Side-chain swaps in a minibinder against an Aliivibrio fischeri deaminase

The target is the uncharacterized deaminase in the luxG 3' region of Aliivibrio fischeri.

Target sequence: MISKWAKRFFQMAELVGSWSKDPSTQVGAVITKHNRIVSVGFNGYPHGVSDSADTDEREIKYLKTLHAEENAILFAKRDLEGCDIWVTHFPCPNCAAKIIQTGISKVYCPEQTEDFLSRWGEKIQVSQDMFSQAGVEVTWLPLDILK

Starting binder sequence: EKEIETETYGIDVVEDPYRGIIFIKIEDKNDDVDLLVMYADGKAKVWKFDDEKEKFLLLTKKQVEEHRPVLVKYFPDIYAHV

Co-folded model of the target and the binder:
Amino acid sequence: MISKWAKRFFQMAELVGSWSKDPSTQVGAVITKHNRIVSVGFNGYPHGVSDSADTDEREIKYLKTLHAEENAILFAKRDLEGCDIWVTHFPCPNCAAKIIQTGISKVYCPEQTEDFLSRWGEKIQVSQDMFSQAGVEVTWLPLDILK
Amino acid sequence: EKEIETETYGIDVVEDPYRGIIFIKIEDKNDDVDLLVMYADGKAKVWKFDDEKEKFLLLTKKQVEEHRPVLVKYFPDIYAHV
């Protein structure tokens, strides 16, 4: 069941992601507990790391970029046990591992399109399996309700 | 992060001091109003959740004035950049 908080927190994640200066993909994440905001994050380079020298090589840029979920976790600077995380894009396996290890218990993500699943379904399935084994609940938010 | 809790307001403040970004959620408990304030690059923007559209809508400077009491009381420096 979609609560009034689901629309609000997901839209907050989208707004947070809009600050990302990544020209390709702007990702946002919001961590909450008891309907209060604990942390936010968007994808980008770590503080103090220059992006000008690496613009020519996508693989290097990818290695240097922190994901929105990673930034949200790192900036929280507190215990995240039992928190919820709201993401604009489903977590990759590396971020799923960090979500699990921090004790976040619930992930909220918009439903993925069939085209996205055909391209990234294997990674998504790995993340889903990890969440299932660790007891992290995943709630898929219907796209038509979020719009 | 920082929480401010009063009888009227629930306020969450999240700050990234390295990038100078401040994200604020203000809940007005009496009027069921949610405001988001985002400060970056010397500019502040304020969104209000519109119940009919079910969306956060960016407020004009004139519309932000309707919320001056809470913004000036708790975030006077940010309010100056709206």

Every structure and binding outcome here is a prediction, and nothing has been measured in an experiment.

What does D12→I/F56→W do to the starting binder? D12, on strand 2, forms a salt bridge with target R36 and a hydrogen bond to the target's I37 backbone, while F56, on strand 6, lies against the target helix at R8, M12 and L15. The mutant is computed to be unfavorable, so the starting design remains the template, the best design so far. The binder shifts, and I12 loses the aspartate's polar bonds, although W56 still meets the helix. Those lost bonds are a plausible cause, but the effects of the two swaps cannot be separated.

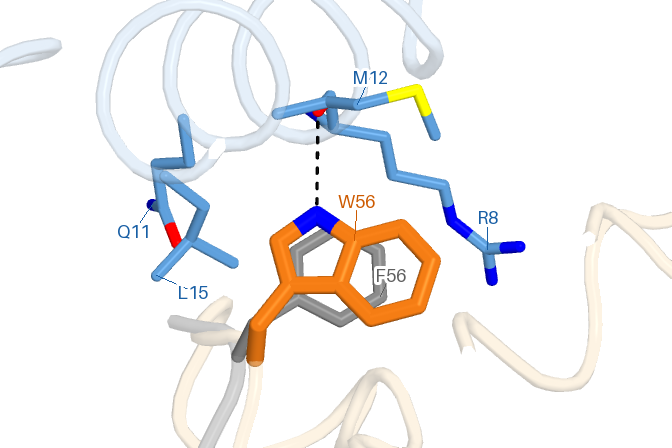
F56→W beside target R8, Q11, M12 and L15, with the old side chain gray, the new one orange and target residues blue. Dashes in these pictures mark polar contacts in a single prediction; a bond that most other predictions lack is treated as absent in the text.

What about G10→K, where a glycine on strand 2 only grazes target R36? This swap is computed to be favorable and enters the template. K10 rests against R36, and binder I4 gains a backbone hydrogen bond to the same arginine. Flexible glycine suits strands poorly, so adding a side chain may steady this edge of the sheet.

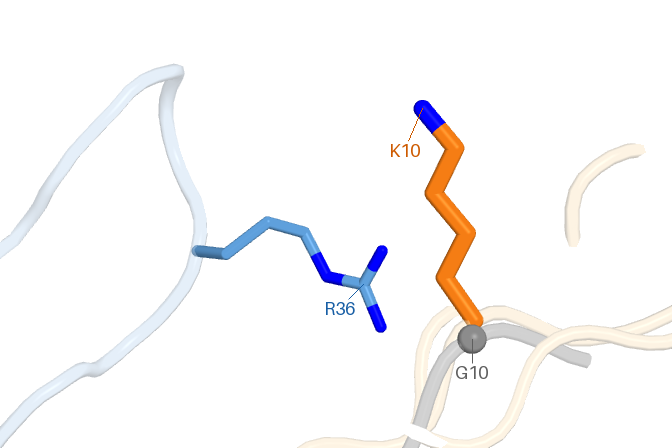
G10→K beside target R36.

How does E1→N/E3→Q fare, given that these N-terminal glutamates form salt bridges with target R78 and R36, respectively? The pair is computed to be favorable, and both swaps are carried forward. N1 hydrogen-bonds to the target backbone at V38 and F75, and Q3 does so at I37. Neutral amides can donate hydrogen bonds, which may suit this exposed backbone, though neither swap can be credited alone.

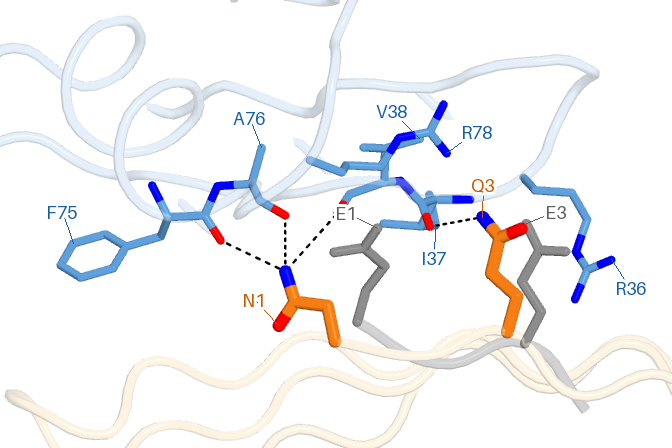
E1→N/E3→Q among target R36, I37, V38, F75 and R78.

What follows from Q3→D/Y18→L? Q3 contacts target R36 and I37, and the loop residue Y18 touches target H47 and F75. Together the swaps are computed to be neutral, leaving the template as it is. D3 largely lets go, while L18 keeps the tyrosine's partners, suggesting that those contacts do not need an aromatic ring.

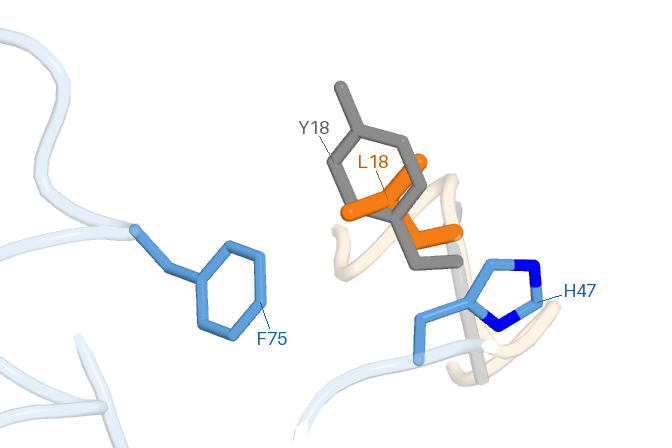
Y18→L beside target H47 and F75.

Does K55→I matter, on strand 6 where the lysine leans on target Q11? It is computed to be slightly unfavorable and is dropped. Isoleucine still touches Q11, so the local contacts do not explain the small decline.

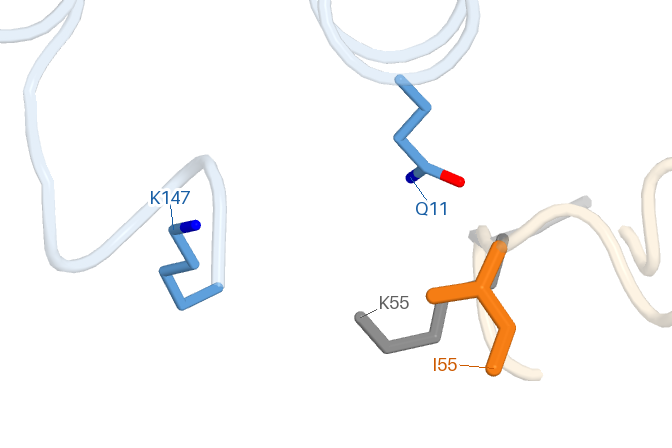
K55→I with target Q11 and K147.

What happens when D12→F puts a ring in place of the aspartate bonded to target R36 and I37? The result is computed to be strongly unfavorable, and the template keeps D12. Phenylalanine lies against R36 but can form neither the salt bridge nor the side-chain hydrogen bond, which probably accounts for the cost.

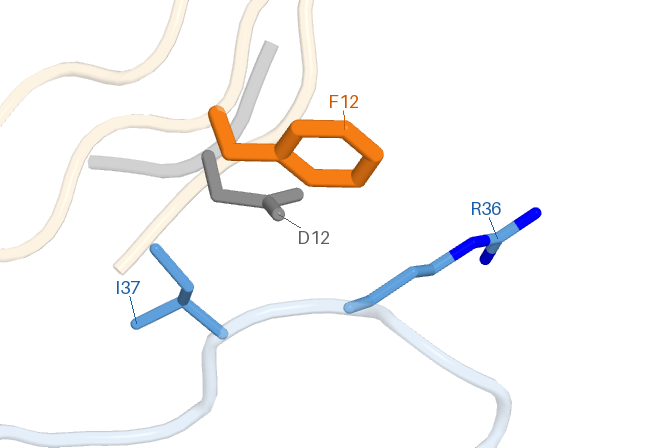
D12→F beside target R36 and I37.

And D12→T, which offers the same target residues a small polar side chain? This too is computed to be strongly unfavorable and is set aside. T12 touches only I37, and binder I4 and I11 lose their backbone hydrogen bonds to target R36. A hydroxyl apparently cannot stand in for the carboxylate.

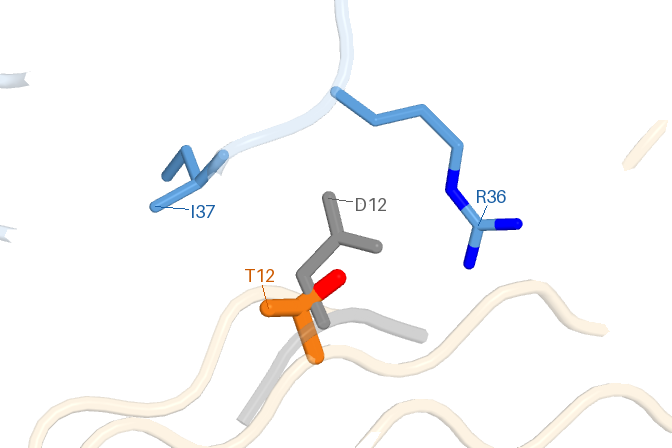
D12→T beside target R36 and I37.

How does the binder take D32→Y, on strand 4, where the template's aspartate just brushes target K4 and R8? The swap is computed to be neutral and is not kept. Tyrosine finds no lasting target contact, so there seems to be little gained or lost here.

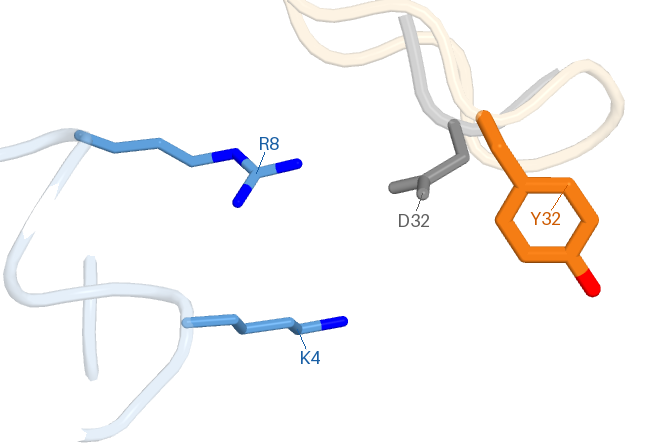
D32→Y near target K4 and R8.

What does L36→R do further along strand 4, where leucine sits against target M12? It is computed to be slightly unfavorable, so leucine stays. The new arginine reaches target M12 and L15, but binder F23 and K25 lose touch with M12. A charged group may fit poorly on this hydrophobic face of the helix.

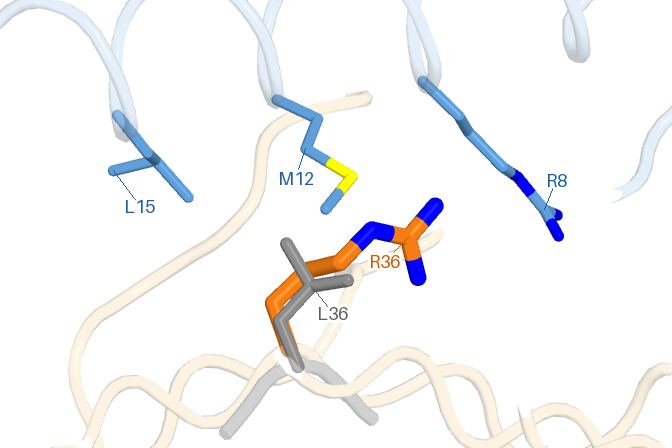
Binder L36→R beside target R8, M12 and L15.

What about M38→Y, replacing a strand 4 methionine that lies across target L15 and W19? With the mutant computed to be neutral, the template stands. Y38 retains only W19, while binder F23 trades target M12 and V16 for L15 and W19. The hydrophobic contacts seem to rearrange without net benefit.

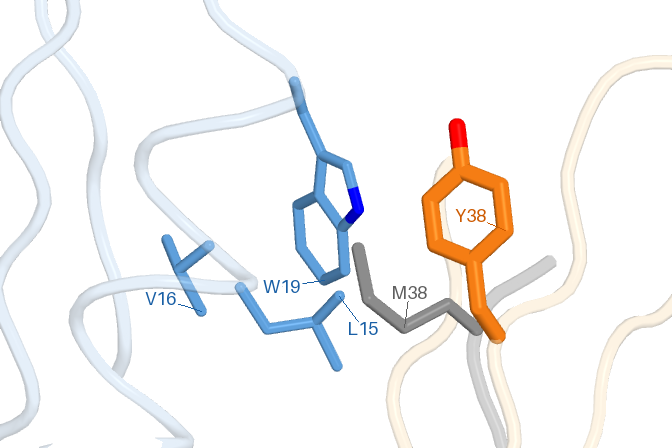
M38→Y beside target L15, V16 and W19.

What if D12→Q presents an amide to target R36 and I37 in place of the acid? The swap is computed to be strongly unfavorable and is discarded. Glutamine touches both residues and even preserves the hydrogen bond to the I37 backbone, but the salt bridge is gone. With the other mutants at this position, that points to the negative charge as the key feature, although glutamine's extra length may also matter.

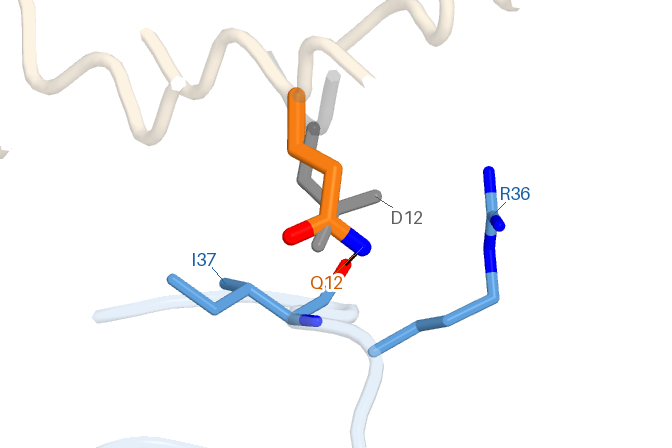
D12→Q beside target R36 and I37.

How does F49→A play out, removing a strand 5 ring that rests on target R8? It is computed to make little difference, and the template is unchanged. Alanine still touches R8, which suggests that the phenyl ring adds little.

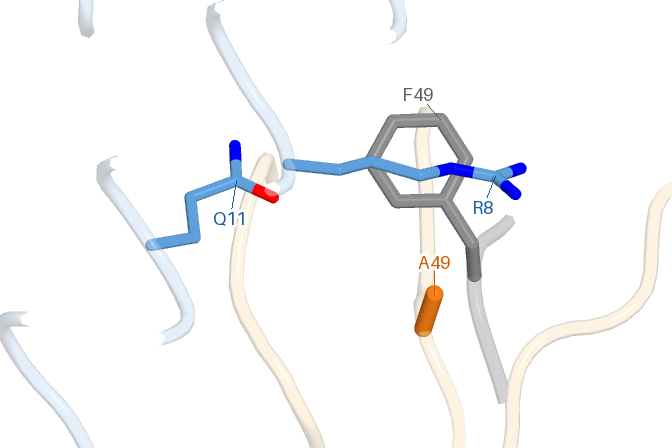
F49→A beside target R8 and Q11.

What comes of L36→W, enlarging the leucine that meets target M12? This mutant is computed to be neutral and is not adopted. Tryptophan spans target M12, L15 and I37, while binder F23 loses M12. There appears to be room for bulk here, so the earlier arginine's small penalty more likely reflects charge than size.

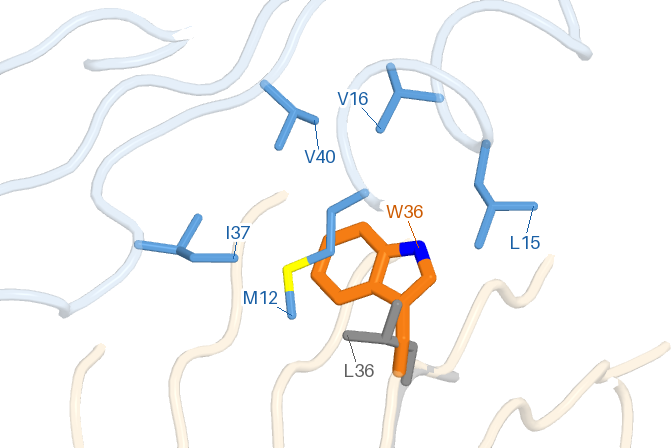
Binder L36→W among target M12, L15, V16, I37 and V40.

Does R19→N change things, in the loop where arginine lies against target F42? The effect is computed to be negligible, and R19 stays. The shorter asparagine scarcely reaches F42, implying that this contact carries little weight.

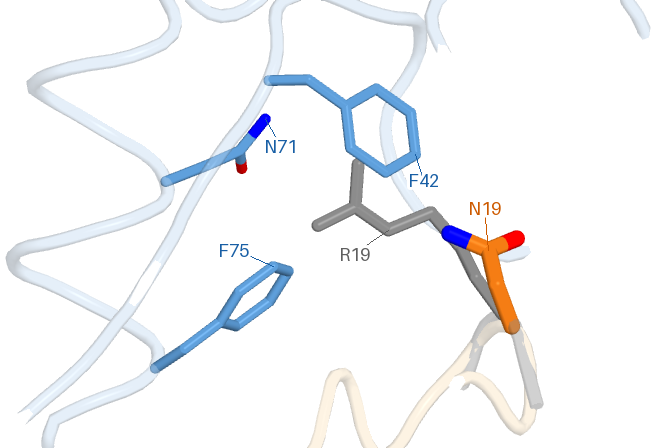
R19→N near target F42, N71 and F75.

And V14→I, adding a carbon to the strand 2 valine that touches target S39 and V40? It is computed to be neutral, so the template keeps valine. I14 meets target I37, V38, S39 and F75, but binder N1 and Y18 give up contacts, perhaps offsetting the gain.

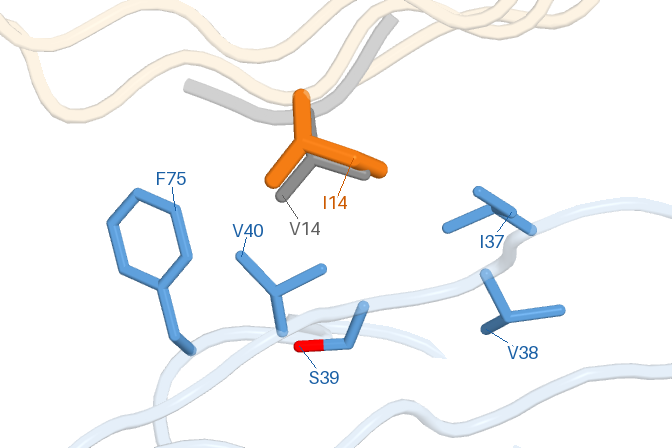
V14→I among target I37, V38, S39, V40 and F75.

What does I11→Q do, at a strand 2 position that hydrogen-bonds to target R36 through its backbone? The mutant is computed to be strongly unfavorable and goes no further. The backbone bond survives, so the direct contact offers no explanation. Isoleucine is hydrophobic and favors strands, and it may support the binder's own fold next to D12.

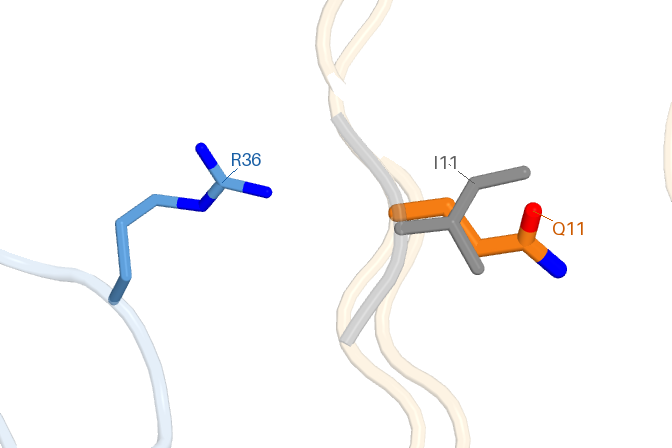
Binder I11→Q beside target R36.

How does K10→I compare with the lysine lying alongside target R36? The two are computed to be about equal, and lysine is retained. Isoleucine makes the same contact, so the earlier gain here probably comes from replacing glycine and does not depend on positive charge.

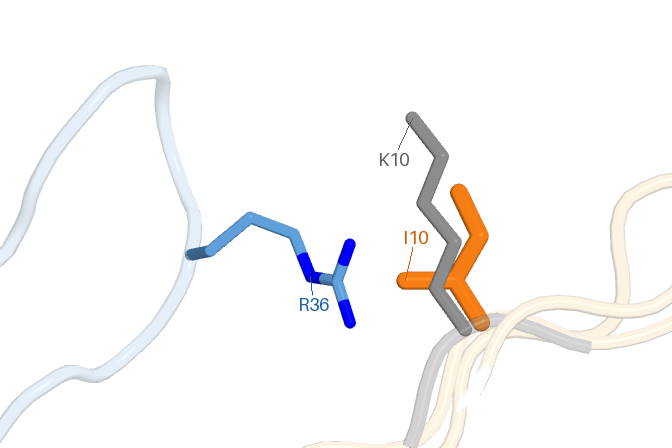
K10→I beside target R36.

What happens with F49→W, which enlarges the ring resting on target R8? The swap is computed to be favorable and joins the template. W49 covers target K7, R8 and Q11, and elsewhere binder D41 gains a salt bridge with target K21. The broader indole may help by reaching parts of the helix that both alanine and phenylalanine miss.

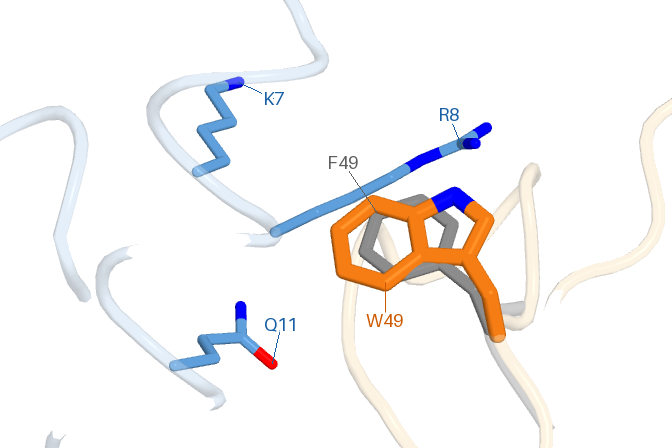
F49→W beside target K7, R8 and Q11.

The best design overall carries E1→N/E3→Q/G10→K/F49→W. It is computed to be far more favorable than the start, and its interface is predicted with confidence.

Final binder sequence: NKQIETETYKIDVVEDPYRGIIFIKIEDKNDDVDLLVMYADGKAKVWKWDDEKEKFLLLTKKQVEEHRPVLVKYFPDIYAHV

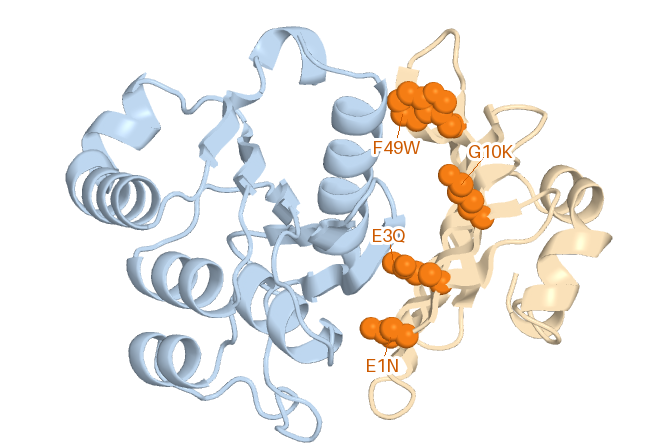
The final complex, with the target pale blue, the binder pale orange and side chains that differ from the start as orange spheres.

Against this target, the predictions favor a binder that holds the strand around target R36 and I37. The clearest preference is for aspartate at binder position 12, which pairs with the arginine and bonds to the neighboring backbone. Beside it, they favor isoleucine at 11 and a side chain such as lysine or isoleucine at 10. Amides at binder positions 1 and 3, taken together, are preferred to glutamates.

Along the target helix, the predictions favor tryptophan at binder position 49, over target K7, R8 and Q11. Binder F23, L36, M38 and F56 cover the hydrophobic stretch of target M12, L15, V16 and W19, while binder acids such as D34, D51 and E54 meet the helix's basic residues. Larger rings at binder positions 36 and 38 bring no predicted gain. The main things to avoid in the binder are losing the charge at 12, glutamine at 11 and glycine at 10, with milder predicted penalties for arginine at 36 and isoleucine at 55.